# Reshaping a minibinder against bacterial thioredoxin

The target is a bacterial thioredoxin, a member of a family of small proteins known for reducing disulfide bonds. Its binding site centres on an exposed strand, with neighbouring loops and part of a helix.

Target sequence: MTQQLTKEEFLEKVFNFEEKKDWEYQGDKPALIDFYADWCGPCKMVAPVLEEISEEYGDKMHVYKVNTDEQQELSMAFGIQSIPSLLFIPMGEKPQMAQGALPKETLLQAMKEVLKVE

Starting binder, 79 residues: DNPVWFIFELPFIVYLFRFDGDPERNRIEYERAVRVLERLPEGSLVRIRDAQGNEFRRRYRREEPGFYRRLLRRLLRRR

Structure prediction before any mutation:
Amino acid sequence: MTQQLTKEEFLEKVFNFEEKKDWEYQGDKPALIDFYADWCGPCKMVAPVLEEISEEYGDKMHVYKVNTDEQQELSMAFGIQSIPSLLFIPMGEKPQMAQGALPKETLLQAMKEVLKVE
Amino acid sequence: DNPVWFIFELPFIVYLFRFDGDPERNRIEYERAVRVLERLPEGSLVRIRDAQGNEFRRRYRREEPGFYRRLLRRLLRRR
């Protein structure tokens, strides 16, 4: 199952942007974060795909979600201007953010290329 | 057939914009990409992956924002 993150959980598990100037990922596995809102039609289309990925690849990566209406400060810190936005977090490299809902095949390819997960 | 990707590498994050040929999705993506382009630092790496899989790489220069805006706008008229 995908795990919902609050700002505080993001600071602890992902990146403490209040204390660090440069990206420093806190997690032990690559991650994928879905920034969404309940009113967003395209977000609803990608959510079940991310649940499938979370179940299949959960031992190799984290799959998180952030409700942008509930976590406005976190969303602003990462410059979320539209939803969905998908943040791909590799080990040891800067994260990559894709705008909009992506087809499952595109998500899997990005996981392979960016997260090194397959 | 294949999407065109515009990729902007900023200091701590990389933005990926996907242009798949649908007019409305491309228009929305164009607006998102222009907002990042307006904040793109001098020397940032711009990568463009075309529909044939070729990738063009170029360092962003402030005097050239019109060049990238024109490239992005052409994707709104894809056939």

Every structure and effect here is computed, and none is confirmed by experiment.

At the start, the binder's second strand pairs with the target's backbone at Pro95, Met97 and Gln99. Each step makes one swap in the best design so far, and only improvements carry forward.

## Step 1: p.Leu10Asp

In which direction does p.Leu10Asp push predicted binding?

Result: Sharply downward. Leu10, in the binder's first strand, makes a backbone hydrogen bond to target Lys94. With aspartate, the binder cannot be placed reliably. Trading a hydrophobic side chain for a charged one poorly suited to strands may unsettle this segment.

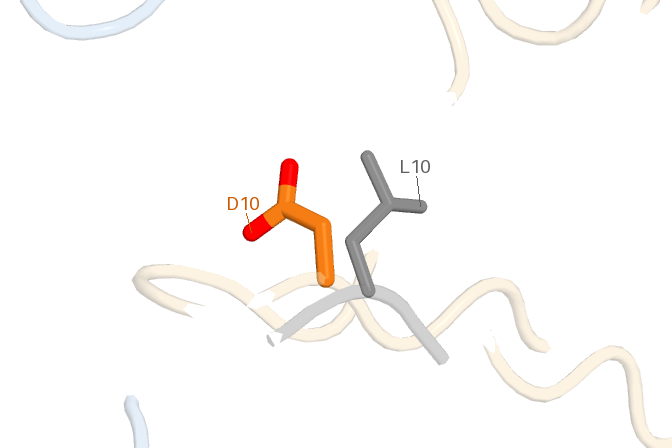
The p.Leu10Asp swap, old side chain gray and new orange, with no target residue (blue in close-ups) near enough to draw. The close-ups each come from a single predicted structure, whose polar contacts are dashed; a bond that most other predictions lack is treated as absent in the text.

## Step 2: p.Arg32Val

Would you expect p.Arg32Val to loosen the binder's hold?

Result: No, the modelled hold tightens, and the swap is kept. Arg32, in the binder's first helix, hydrogen-bonds to target Ser82 and rests against it and Gln99. Valine retains only the Gln99 contact, so a compact hydrophobic group may be worth more here than a flexible, charged one with a hydrogen bond.

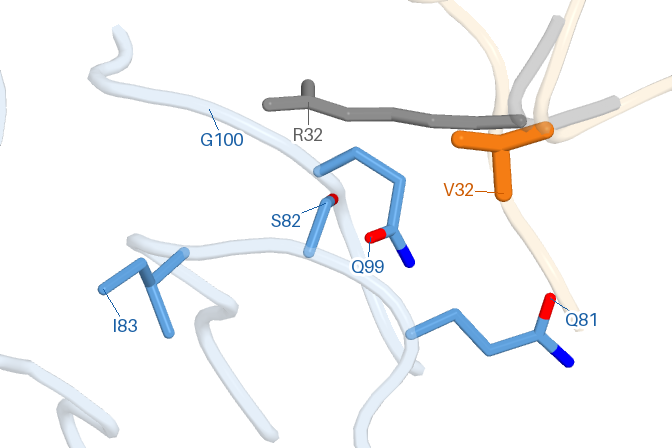
The p.Arg32Val swap beside target Gln81, Ser82 and Gln99.

## Step 3: p.Glu9Lys

What consequence does p.Glu9Lys have for binding?

Result: Predicted binding becomes much weaker. Glu9, in the binder's first strand, only grazes target Lys94, yet the lysine variant has no dependable placement. Reversing the charge plausibly turns attraction into repulsion.

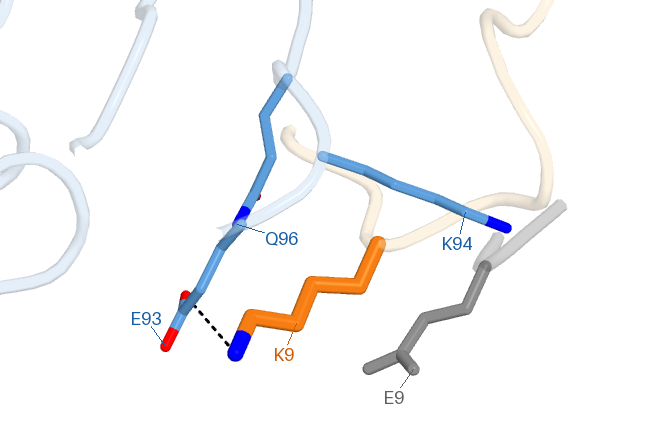
The p.Glu9Lys swap near target Glu93, Lys94 and Gln96.

## Step 4: p.Val14Ile

Does p.Val14Ile make the binder less effective?

Result: No, it is predicted to be about equally effective, so valine stays. In the binder's second strand, either residue lies against target Lys94 and Gln96 and shares backbone hydrogen bonds with Pro95 and Met97. Both are branched, hydrophobic strand formers, which probably explains the tie.

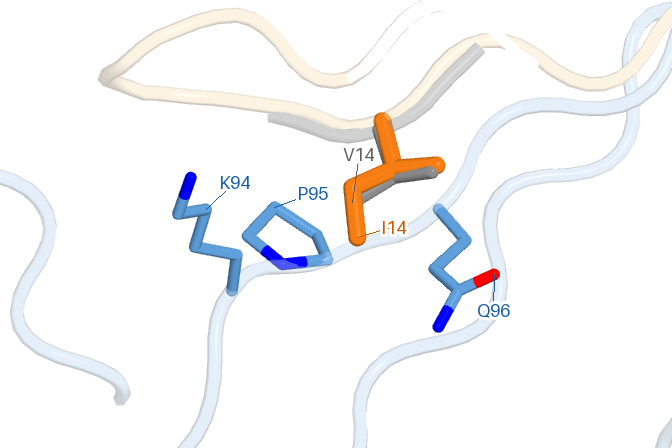
The p.Val14Ile swap beside target Lys94, Pro95 and Gln96.

## Step 5: p.Trp5Tyr

Which way does p.Trp5Tyr move computed binding?

Result: Far downward. Trp5, in the binder's first strand, leans on target Thr106, whereas tyrosine finds no lasting contact. Binder Leu16 also loses its packing with target Gln96 and Ala98, as does binder Arg18 with target Pro103. New contacts with target Gly79, Leu87 and Gln99 do not compensate. The smaller ring may let the whole binder shift.

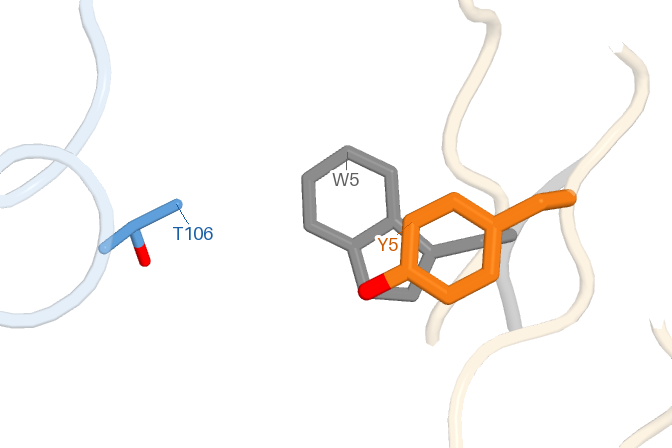
The p.Trp5Tyr swap near target Thr106.

## Step 6: p.Phe12Lys

Would you expect p.Phe12Lys to loosen the binder's grip?

Result: Yes, the predicted grip loosens greatly. Phe12, in a binder loop, sits against target Asp22, while the lysine variant yields no trustworthy arrangement. Despite that aspartate, nearby target lysines may repel another positive charge.

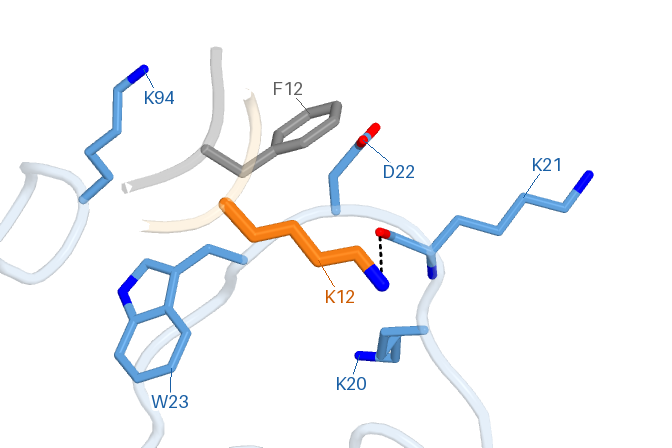
The p.Phe12Lys swap among target Lys20, Lys21, Asp22, Trp23 and Lys94.

## Step 7: p.Phe12Asn

What does p.Phe12Asn do to binding?

Result: Modelled binding becomes much stronger, and the swap carries forward. The binder loop exchanges its contact with target Asp22 for a hydrogen bond to the backbone of target Trp23. A small, neutral amide seems to suit this polar patch better than a ring or a positive charge.

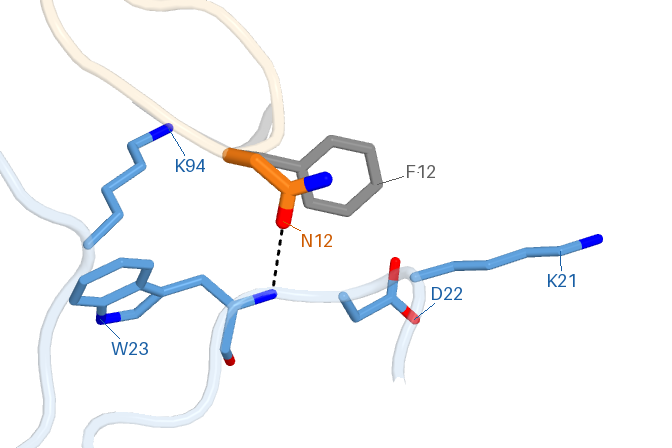
The p.Phe12Asn swap among target Lys21, Asp22, Trp23 and Lys94.

## Step 8: p.Val14Glu

Does p.Val14Glu render the binder less effective?

Result: Yes, far less effective in the prediction. Glutamate keeps valine's second-strand contacts, and binder Asn12 and Ile13 even gain contacts with target Lys21 and Leu87, respectively. The contacts therefore do not explain the drop. Partly burying a charge, or losing a good strand former, may be responsible.

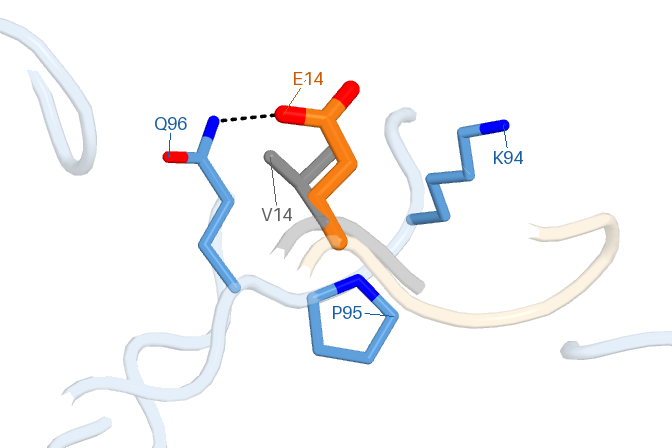
The p.Val14Glu swap beside target Lys94, Pro95 and Gln96.

## Step 9: p.Ile13Leu

In which direction does p.Ile13Leu push expected binding?

Result: Downward. In the binder's second strand, leucine keeps isoleucine's packing with target Pro95 and Met97 and adds Gln96, but binder Tyr15 loses its packing with Met97. Moving the side chain's branch point may disturb how these neighbours fit around the methionine.

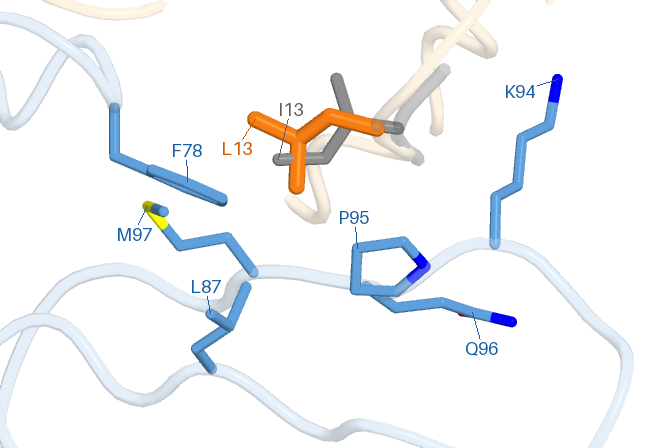
The p.Ile13Leu swap near target Leu87, Pro95, Gln96 and Met97.

## Step 10: p.Glu29Ala

Would you expect p.Glu29Ala to loosen the hold on the target?

Result: No, the computed hold tightens, and alanine joins the best design so far. Both residues merely brush target Gln99 from the binder's first helix. However, binder Leu16 regains the backbone hydrogen bond to Gln99 seen at the start, suggesting that a smaller side chain lets the strands settle together.

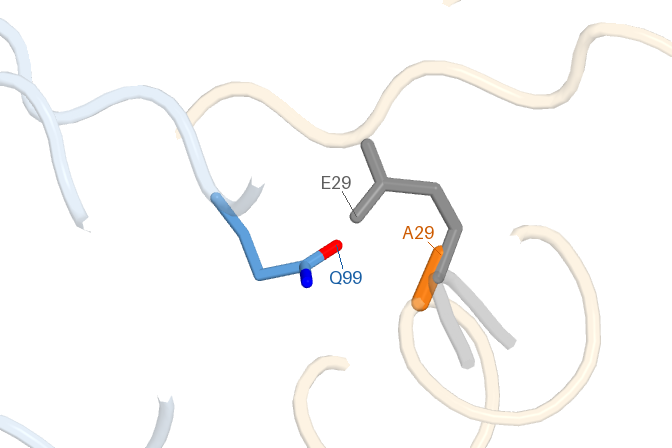
The p.Glu29Ala swap near target Gln99.

## Step 11: p.Asn12Phe

What consequence does p.Asn12Phe have for binding?

Result: Predicted binding becomes weaker. The binder loop loses its hydrogen bond to the backbone of target Trp23, and the restored ring only skims Trp23, Lys94 and Pro95. This supports the idea that asparagine's advantage comes from that bond.

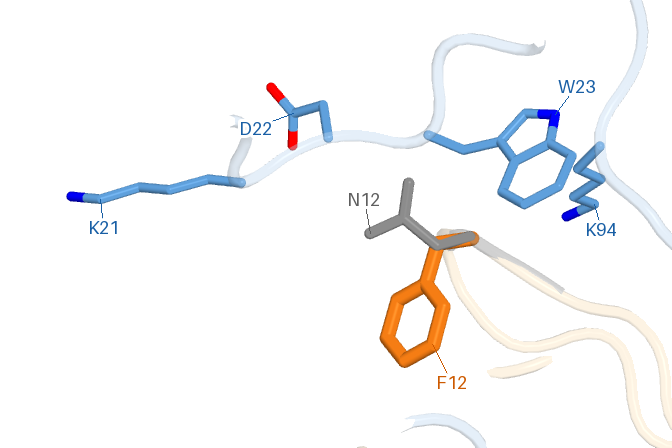
The p.Asn12Phe swap among target Lys21, Asp22, Trp23 and Lys94.

## Step 12: p.Ile28Tyr

Does p.Ile28Tyr leave the binder less effective?

Result: Yes, it is modelled as less effective. Ile28, in the binder's first helix, lightly touches target Ser82 and Gln99. Tyrosine makes no consistent contact, although binder Arg35 gains a hydrogen bond to the backbone of target Gln81. The bulky ring may fit this margin poorly.

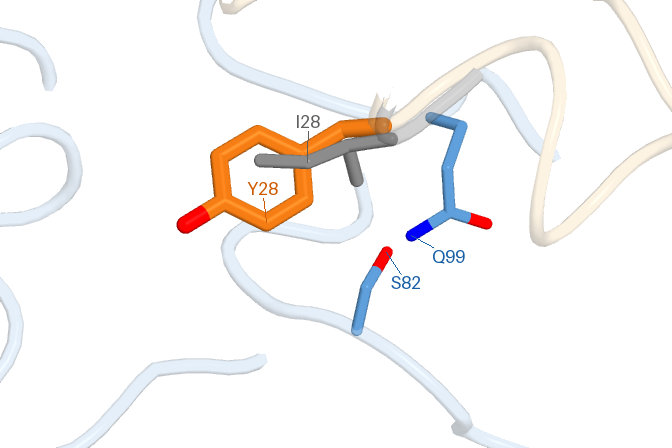
The p.Ile28Tyr swap near target Ser82 and Gln99.

## Step 13: p.Arg18Thr

Which way does p.Arg18Thr move predicted binding?

Result: Downward. Arg18, in the binder's second strand, lies against target Pro103, whereas threonine only grazes Leu102 and Thr106. Binder Leu16 also loses its backbone hydrogen bond to target Gln99. Threonine is probably too short to secure this end of the strand.

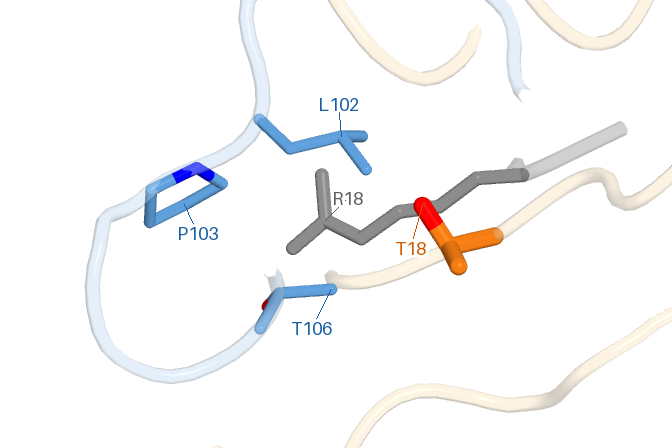
The p.Arg18Thr swap beside target Leu102, Pro103 and Thr106.

## Step 14: p.Phe17Trp

Would you expect p.Phe17Trp to loosen the binder's hold?

Result: Yes, the modelled hold loosens drastically. Phe17, in the binder's second strand, presses against target Gln99. With tryptophan, the binder's position becomes uncertain, perhaps because the larger ring crowds the paired strands.

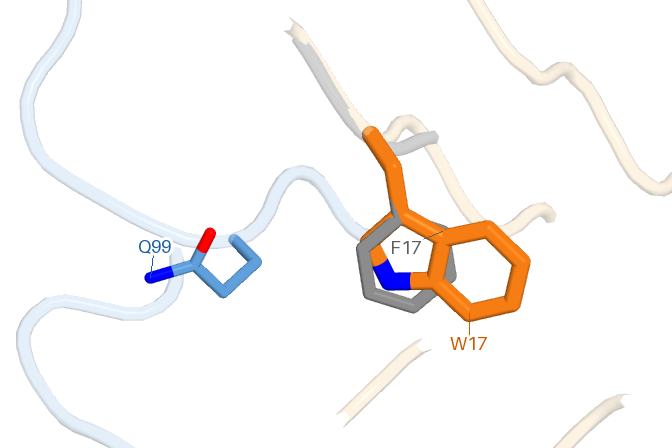
The p.Phe17Trp variant, overlaid on the earlier design's pose, beside target Gln99.

## Step 15: p.Ala29His

How does p.Ala29His affect binding?

Result: Computed binding becomes weaker. From the binder's first helix, histidine rests against target Gln99, which alanine hardly reaches. More contact need not mean a better fit, and the ring may intrude on space the glutamine needs.

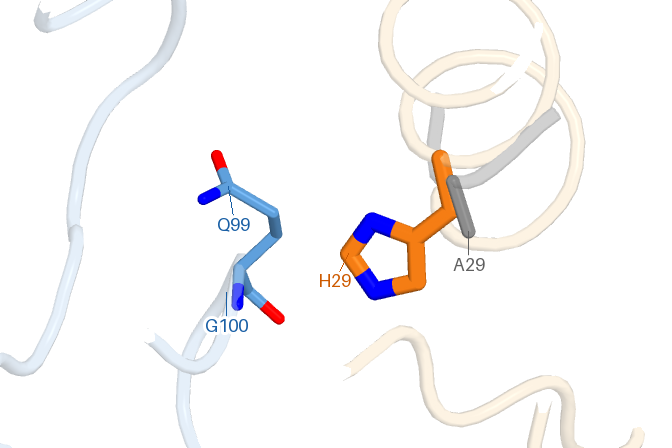
The p.Ala29His swap near target Gln99 and Gly100.

## Step 16: p.Ala29Ile

Does p.Ala29Ile make the binder less effective?

Result: Yes, it is predicted to be less effective. Like alanine, isoleucine scarcely meets target Gln99. Binder Arg18 gains contact with target Leu102 while binder Arg35 loses its packing with target Gln81, suggesting a shift. With glutamate, histidine and isoleucine all trailing alanine, small size appears to matter most at this helix position.

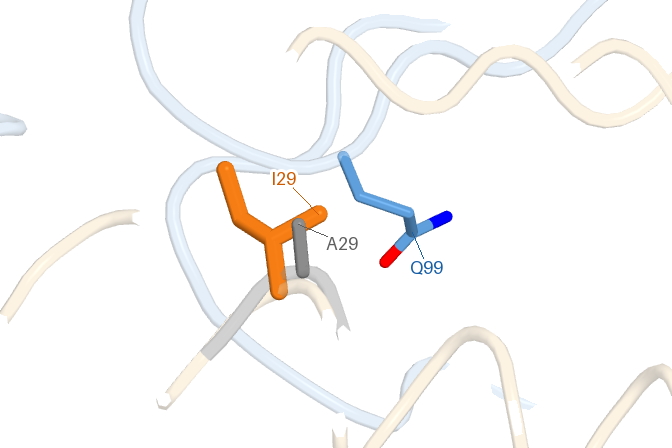
The p.Ala29Ile swap near target Gln99.

## Step 17: p.Arg18Gln

In which direction does p.Arg18Gln push modelled binding?

Result: Steeply downward. This second-strand position gives up target Pro103 for packing with Leu102 and a hydrogen bond to Thr106. Since threonine also falls short, arginine's reach to the proline, or its charge, seems more valuable than the new bond.

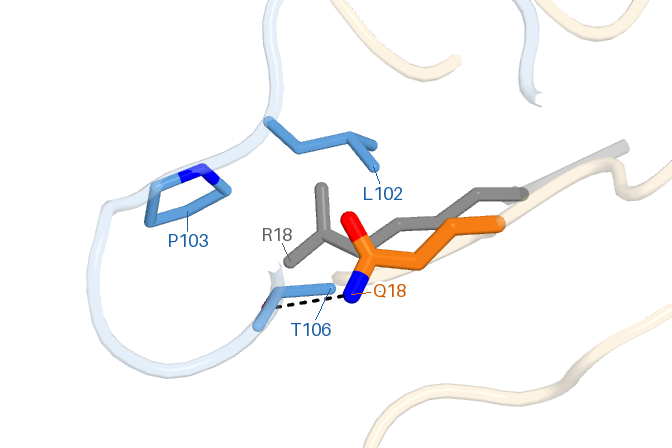
The p.Arg18Gln swap beside target Leu102, Pro103 and Thr106.

## Step 18: p.Tyr15Phe

Would you expect p.Tyr15Phe to loosen the binder's grip?

Result: No, the predicted grip is essentially unchanged, and tyrosine stays. Either ring rests on target Met97 from the binder's second strand. Aromatic rings pack well with methionine, and the hydroxyl apparently adds little.

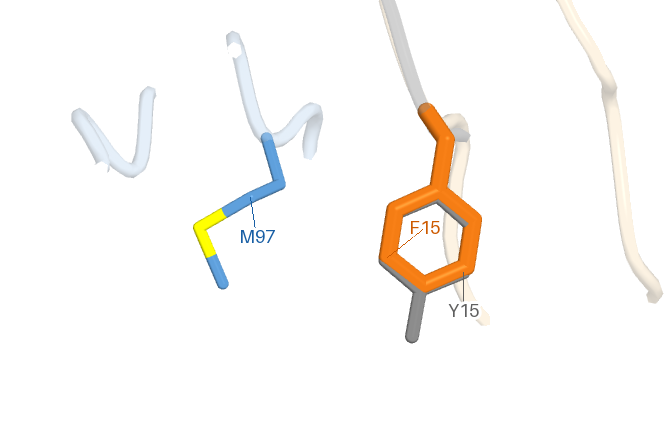
The p.Tyr15Phe swap beside target Met97.

## Step 19: p.Arg35Tyr

What consequence does p.Arg35Tyr have for binding?

Result: Predicted binding becomes weaker. In the binder's first helix, tyrosine keeps arginine's packing with target Gln81 and adds a hydrogen bond to it, so the contacts leave the loss unexplained. Arginine's flexibility or charge may matter.

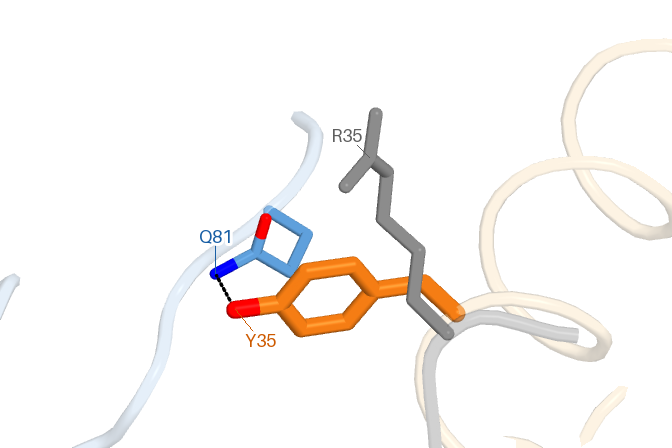
The p.Arg35Tyr swap beside target Gln81.

## The design with p.Phe12Asn, p.Glu29Ala and p.Arg32Val

The best design overall combines these three swaps. It is predicted to bind far better than the start, with a confidently modelled interface.

Final sequence: DNPVWFIFELPNIVYLFRFDGDPERNRIAYEVAVRVLERLPEGSLVRIRDAQGNEFRRRYRREEPGFYRRLLRRLLRRR

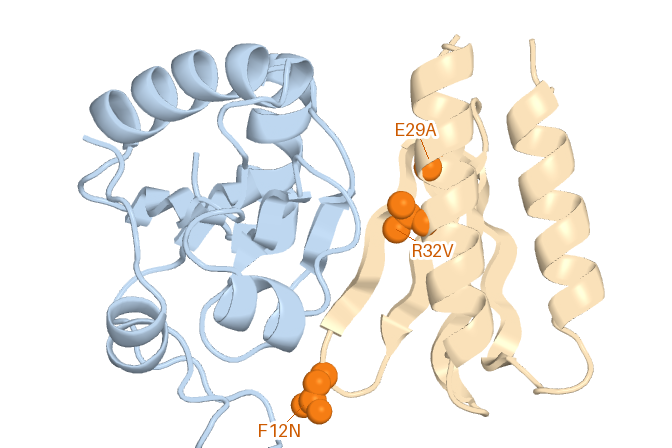
The whole final complex, target pale blue and binder pale orange, with side chains that differ from the start as orange spheres.

## What does this target want from a binder?

The predictions favor a binder strand whose Val14 and Leu16 pair with the target's backbone at Pro95, Met97 and Gln99. Along that strand they prefer isoleucine at 13, valine or isoleucine at 14, tyrosine or phenylalanine at 15, phenylalanine at 17, and a long arginine at 18 that reaches target Pro103.

Around this core, they favor the binder's large Trp5 against target Thr106, acidic Glu9 and hydrophobic Leu10 near target Lys94, and neutral Asn12 bonded to the backbone of target Trp23. The binder's first helix does best with Ile28, small Ala29, compact Val32 and flexible Arg35.

The largest predicted penalties come from lysine at binder positions 9 or 12, acidic residues at 10 or 14, a smaller ring at 5, a larger ring at 17, and glutamine at 18. An extra hydrogen bond does not ensure a gain, and the favored designs preserve the paired strand while refining the fit around it.